Q: The target is a BON domain-containing protein from Sphingobacteriaceae.

Target sequence: MKTNNSFMIAAVAVCLFFSGCKPKDADIQAAVQAKETSGITVAVTKGEVTLTGEVADDAAKAKAEEIAKAEKGVKSVLNNIMVKTVAPVVIAEDPVLQKNVADAVKDFPTVKADVKEGVVTLTGEIQKTSLIKLMQRLSVLKPKKIDNKLTVK

Starting minibinder: SKLEELIERIKKEGELTNDDMAELIEAYLEEGVSKEEILEVFEKFSGKVPEEYRPPYDDWLEALDQISQ

The two are predicted to dock like this:
């Protein structure tokens, strides 16, 4: 490589300095889409990236936005991604919730409770006034949802 | 009536708590308060609750529907 160098380096640096070769919206979209997880749709218009779709939690939503912001040519990011779960981050505490739910239903022997992914599923039979008390006890535990399949007598 | 006292308390609080919702449904069962009156209270105050708090309201509404059937 005889042609060293200050001029060639300057040309490359200028390109990088301007950020430099402005990618087309289609190139930006493809680059961002390739780095995003499946289920996220990327649209780019005039350097503005719009993210839509669904993710599992807030961390995934924030990461998708960070990925888009880091891509070359991106002027701004509109994060319209929906989080499937708006509930507390710690849904994986099913064993703790299960124990607390089991304790809550001890006074209701005709009720069976099962906990999965923060959802408390109730089956069996219950008196009307007892249902109110059970709901109060369960709501304090802040489950993601109470799936009430009880037969109320 | 006890329902009117409860409604006045809820108005002073400015929100519906889980305890308030339980007391409203108890008023249905014990004092003959109509389901529609209780639903009006739920509806009136639900607009002050951020969307992330909607699941507790939906669970209580389902409970009321089951009790009233």
């Amino acid at each position: 490589m005889k042609t060293n160098n200050s001029f060639m380096i300057a040309a490359v640096a200028v390109c990088l300095f301007f950020s430099g070769c402005k990618p087309k919206d289609a190139d930006i979209q493809a680059a961002v889409q390739a780095k995003e997880t499946s289920g996220i749709t990327v649209a780019v218009t005039k350097g503005e990236v719009t993210l839509t779709g669904e993710v599992a939690d807030d961390a995934a939503k924030a990461k998708a936005e960070e990925i888009a912001k880091a891509e070359k040519g991106v002027k701004s990011v509109l994060n319209n991604i929906m989080v499937k779960t708006v509930a507390p981050v710690v849904i994986a505490e099913d064993p703790v919730l299960q124990k607390n739910v089991a304790d809550a239903v001890k006074d209701f022997p005709t009720v069976k409770a099962d906990v999965k992914e923060g959802v408390v599923t109730l089956t069996g039979e219950i008196q009307k006034t007892s249902l109110i008390k059970l709901m109060q006890r369960l709501s304090v535990l802040k489950p993601k949802k109470i799936d009430n399949k009880l037969t109320v007598k | 009536s006890k329902l009117e006292e409860l409604i006045e308390r809820i108005k002073k609080e400015g929100e519906l708590t889980n305890d308030d919702m339980a007391e409203l449904i108890e008023a249905y069962l014990e004092e003959g308060v109509s389901k529609e009156e209780i639903l009006e209270v739920f509806e009136k105050f639900s607009g002050k609750v951020p969307e992330e708090y909607r699941p507790p309201y939906d669970d209580w509404l389902e409970a009321l529907d089951q009790i009233s059937q």

A: All structures and changes in binding described here are computed, not measured.

Q: What does W60A do in the binder's fourth helix?

A: It is predicted to destabilize the complex severely. W60 rests against target I132, M135 and Q136, and with alanine no reliable binding arrangement emerges. Removing the large ring probably strips away a hydrophobic anchor.

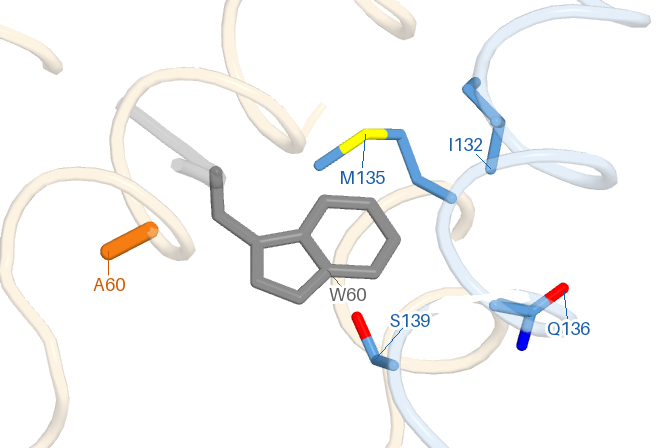
W60A, overlaid on the earlier pose, with the old side chain gray, the new one orange and target I132, M135, Q136 and S139 blue. Throughout, dashed lines are the polar contacts of just the one model drawn; some don't hold up in repeat predictions, and the text doesn't count them.

Q: And W60Y?

A: It also underperforms badly in silico, with no dependable pose. Tyrosine is aromatic but smaller and more polar, and this design seems to need tryptophan's broader surface.

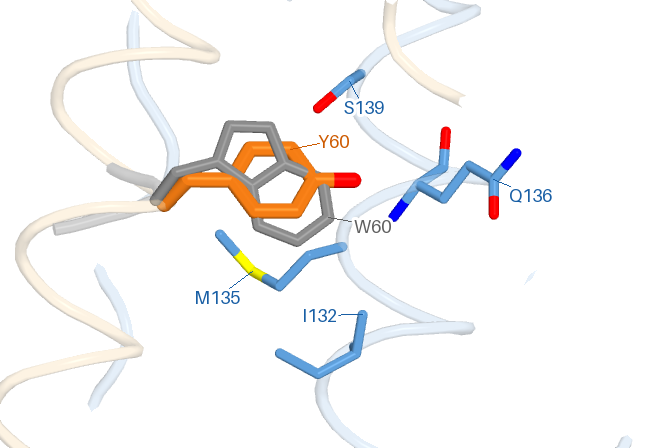
W60Y beside target I132, M135, Q136 and S139.

Q: What about N18L, in the second helix?

A: It is predicted to destabilize the complex. Leucine leans on target S139, which asparagine only grazes, but binder D19 loses its hydrogen bond to target Q136, and binder Q66 loses its packing and backbone hydrogen bond with target N148. Those losses may outweigh the gain.

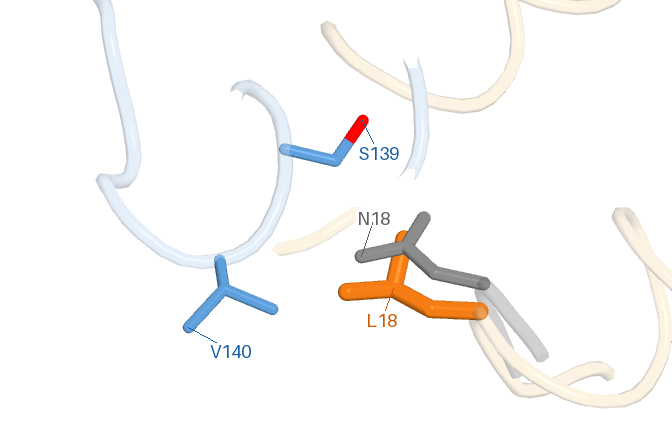
N18L near target S139 and V140.

Q: How does E62D fare?

A: Predicted binding is essentially unchanged, so the starting design stays. Glutamate skims target I146 and N148, while the shorter aspartate skims target K145. Neither appears to contribute much.

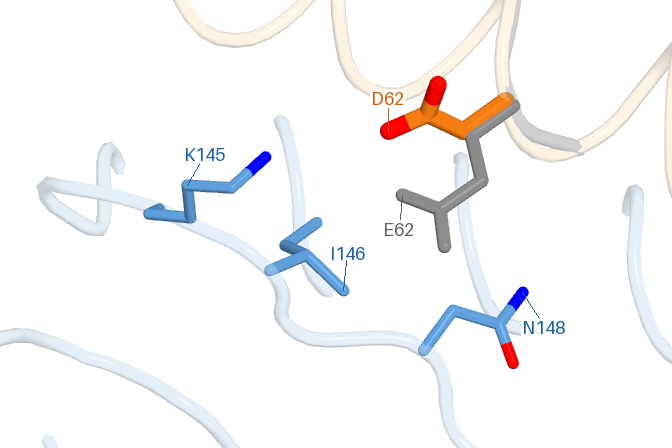
E62D with target K145, I146 and N148.

Q: What happens with I25T+E52Q+A63Q?

A: The variant underperforms heavily in silico and cannot be placed reliably. Binder I25 and A63 originally touch target I132 and M135, while E52 has no steady partner. Polar replacements may suit that greasy patch poorly, though no single mutation can be blamed.

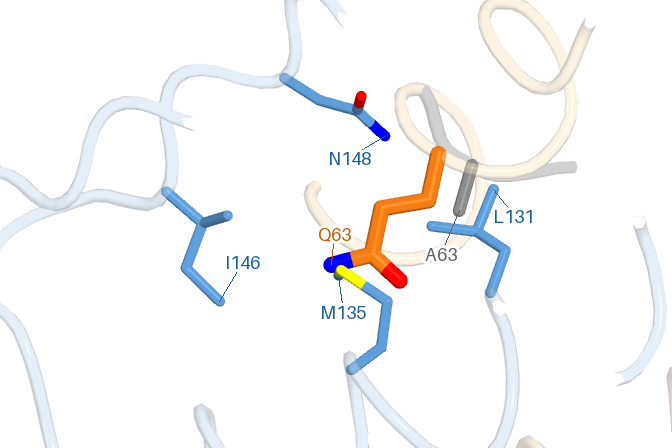
A63Q, overlaid on the earlier pose, among target L131, M135, I146 and N148.

Q: And D19Q+E62S+Q66F?

A: Strong destabilization is predicted, and the pose is uncertain. Binder D19 and Q66 normally hydrogen-bond to target Q136 and N148. Phenylalanine's side chain cannot make such bonds, which may be part of the cost.

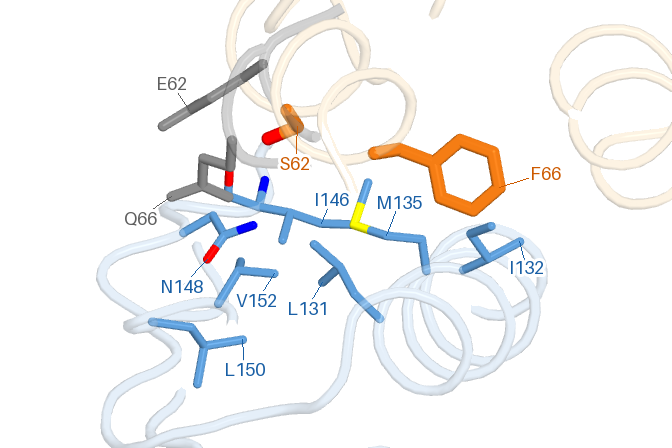
Q66F and E62S, overlaid on the earlier pose, near target L131, I146, N148 and V152.

Q: What does E26I+D59F+A63F give?

A: It falls far behind in silico, without a credible pose. The variant removes binder D59's salt bridge to target K145 and its hydrogen bond to the target I146 backbone. It also alters the residues touching target I132 and M135, where two new rings may be too bulky.

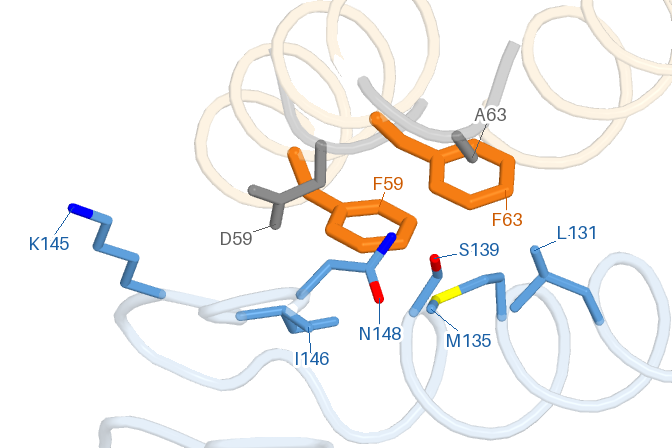
D59F and A63F with target L131, M135, K145 and I146.

Q: How about A22L+A63F+Q66M?

A: This is predicted to destabilize the complex greatly, leaving its arrangement unresolved. The binder's two alanines sit against target Q136 and M135, possibly with little room to grow, and methionine gives up Q66's hydrogen bonding to target N148.

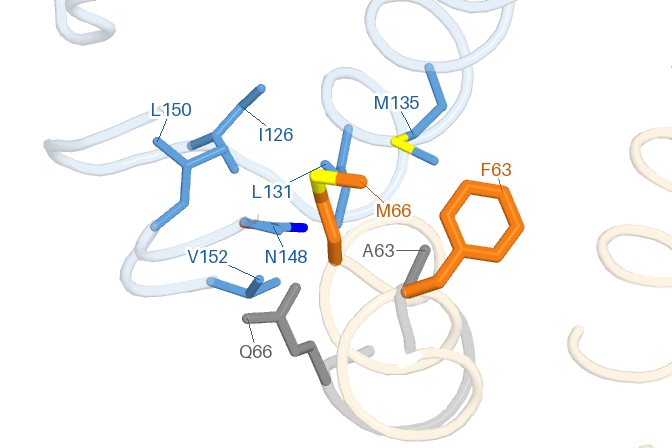
Q66M and A63F, overlaid on the earlier pose, near target L131, M135, N148 and V152.

Q: And E62D+Q66E+I67P?

A: It underperforms by a wide margin in silico, with no trustworthy pose. E62D alone is neutral, which points to the other two. Binder I67 nestles against target K128, L131 and I132, and proline could distort that helix end. Glutamate at 66 cannot donate hydrogen bonds as glutamine does.

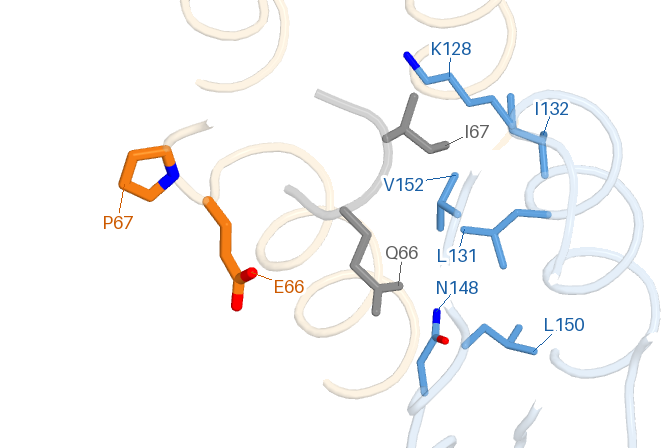
Q66E and I67P, overlaid on the earlier pose, beside target K128, L131, I132 and N148.

Q: What comes of S46R+E51R+P56Y?

A: The variant is predicted to stabilize the complex and becomes the best design so far. The pose shifts, and three positions without steady contacts gain partners. R46, in the third helix, lies against target M82, and R51 forms a salt bridge with target D58. Y56 covers target S139, P143 and I146 and hydrogen-bonds to the P143 backbone.

Binder R54 also pairs with target D58, though close to the like charge of target K61, which hydrogen-bonds to binder G47's backbone. The wider interface probably explains the gain, but the credit cannot be divided.

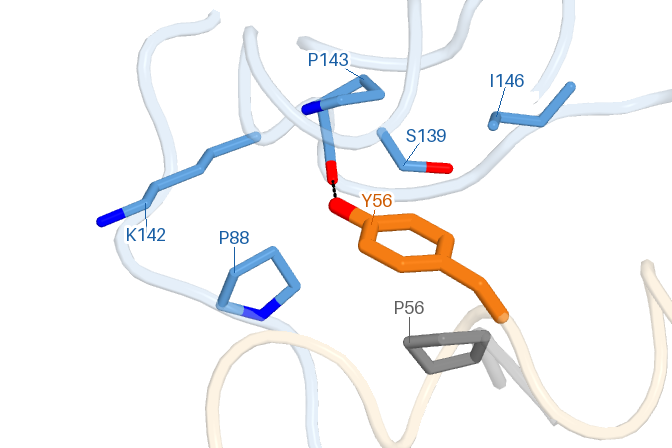
P56Y, with the old binder overlaid on the new pose, near target S139, K142, P143 and I146.

Q: What does W60Y do on this background?

A: Here it outperforms the best design so far in silico and is kept. Tyrosine only brushes target M135, Q136 and S139. Binder N18 gains a hydrogen bond to the target Q136 backbone, and binder E52 and D59 reach target K142 and M135. However, D59 loses its target K145 salt bridge and I146 packing, and binder I67 leaves target L131.

These trades do not clearly explain the gain. Perhaps the wider interface depends less on tryptophan than the starting one does.

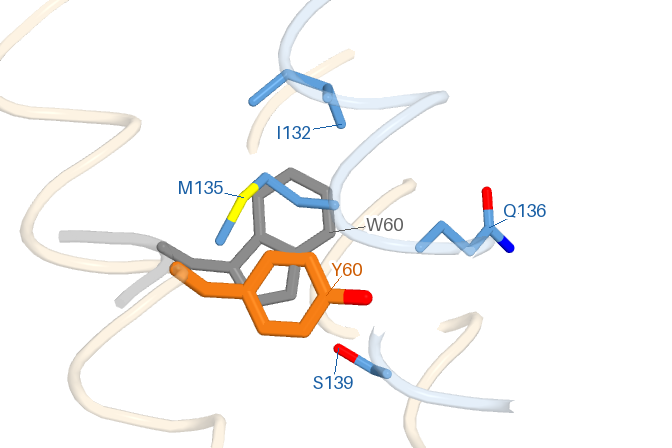
W60Y facing target I132, M135, Q136 and S139.

Q: What about N18H+K44W+R46N?

A: A large destabilization is predicted, with no convincing pose. The variant replaces N18, which bonds to the target Q136 backbone, along with two residues lightly touching target L78, N80 and M82. Losing that bond may matter, but the causes cannot be separated.

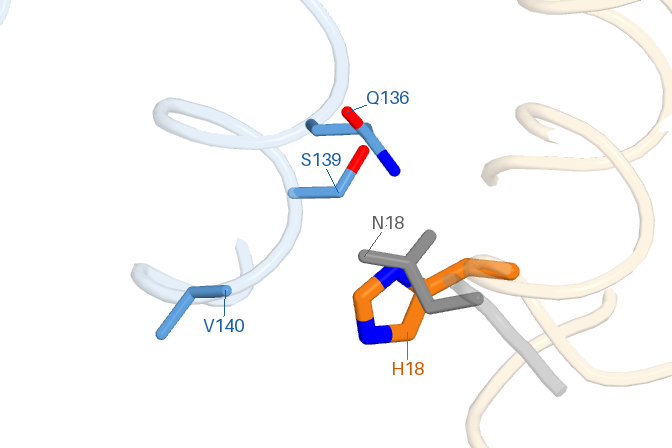
N18H near target Q136, S139 and V140.

Q: And A63V?

A: Valine is predicted to stabilize the complex and is carried forward. Alanine now contacts only target L131, whereas valine reaches M135 too. Binder Y60 also settles against target M135, and binder Q66 against target L131. A modest hydrophobic enlargement seems to fill spare room.

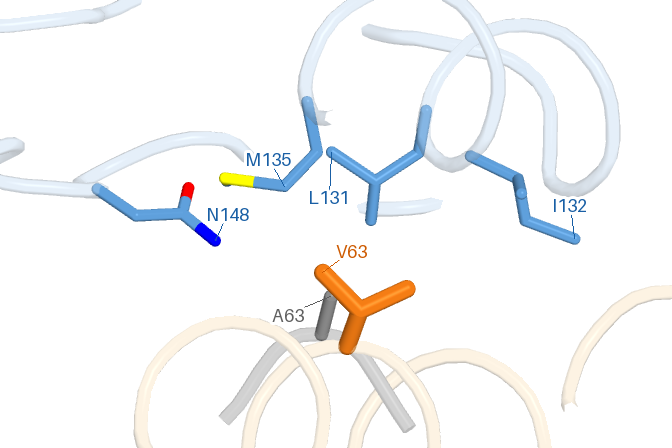
A63V among target L131, I132, M135 and N148.

Q: How does I25L+E40R+D59N do?

A: It outperforms in silico, becoming the best design so far. L25 keeps isoleucine's contact with target I132, and binder L29 joins it there. N59 stays against target M135 and adds a hydrogen bond to the target I146 backbone, a plausible role for an amide. Position 40 has no steady partner before or after, and the individual contributions are unknown.

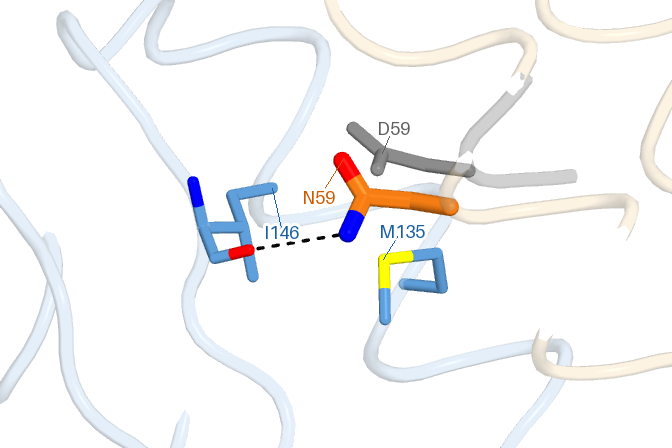
D59N beside target M135 and I146.

Q: What about E62Q?

A: The predicted effect is negligible, so E62 stays. Both residues rest against target N148, and glutamine adds a hydrogen bond to its backbone. An extra bond evidently need not improve the prediction.

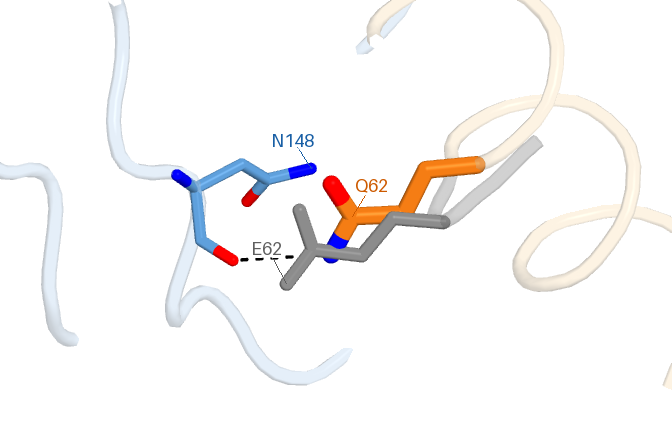
E62Q next to target N148.

Q: And R46Y+N59F+V63W?

A: It underperforms sharply in silico, and its placement is unreliable. Rings replace the binder residues touching target M82, M135 and L131, removing N59's hydrogen bond to the target I146 backbone. Crowding around target M135 is a plausible cause.

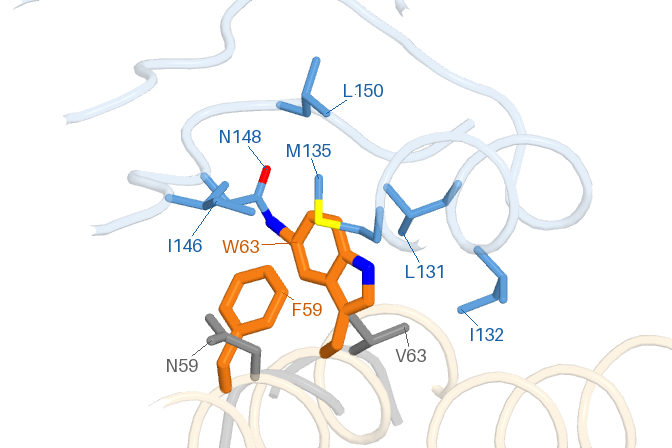
V63W and N59F with target L131, M135, I146 and N148.

Q: What does D19L+Y56N+V63W do?

A: It is predicted to destabilize the complex markedly, again without a settled pose. Leucine cannot keep D19's hydrogen bond to target Q136, asparagine lacks Y56's broad surface against target S139, K142, P143 and I146, and tryptophan may overfill valine's space. Any of these could contribute.

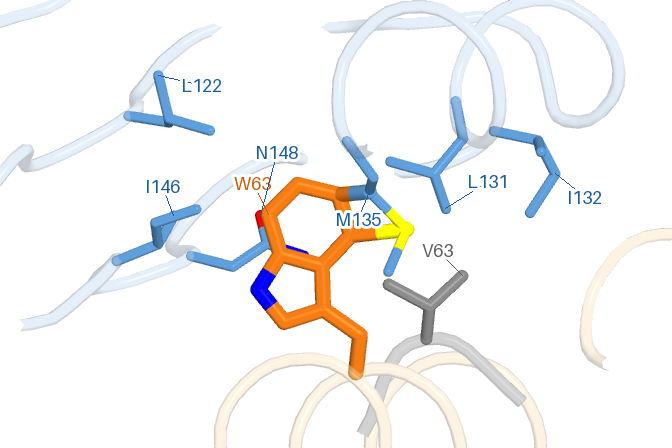
V63W among target L131, I132, M135 and I146.

Q: Which design is best overall?

A: The one carrying I25L+E40R+S46R+E51R+P56Y+D59N+W60Y+A63V. It far outperforms the starting design in silico, and its interface is predicted with confidence.

Final sequence: SKLEELIERIKKEGELTNDDMAELLEAYLEEGVSKEEILRVFEKFRGKVPREYRPYYDNYLEVLDQISQ

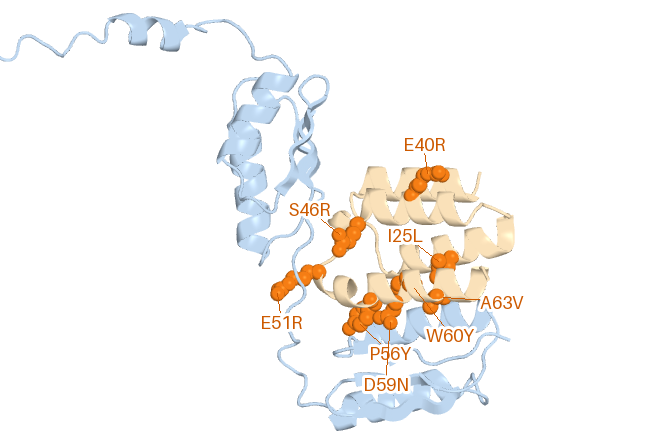
The final complex, with the target pale blue, the binder pale orange and side chains that differ from the start as orange spheres.

Q: What does this target want from a binder?

A: The predictions favor hydrophobic cover for target L131, I132 and M135, supplied by leucines at binder positions 25 and 29, a compact valine at 63 and an aromatic ring at 60. Tyrosine serves at 60 only in the widened interface.

Around that core, they favor hydrogen-bonding side chains: binder N18 and D19 for target Q136, N59 for the target I146 backbone, and Q66 for target N148. Binder I67 holds the helix end against target K128. As a group, Y56 near target P143, R46 on target M82 and R51 opposite target D58 extend the interface, while position 62 tolerates conservative changes.

The predictions disfavor alanine at 60 in the starting design and leucine at 18. They also argue against large rings at 59 or 63, proline at 67 and replacing Q66, although those changes appear only in combinations.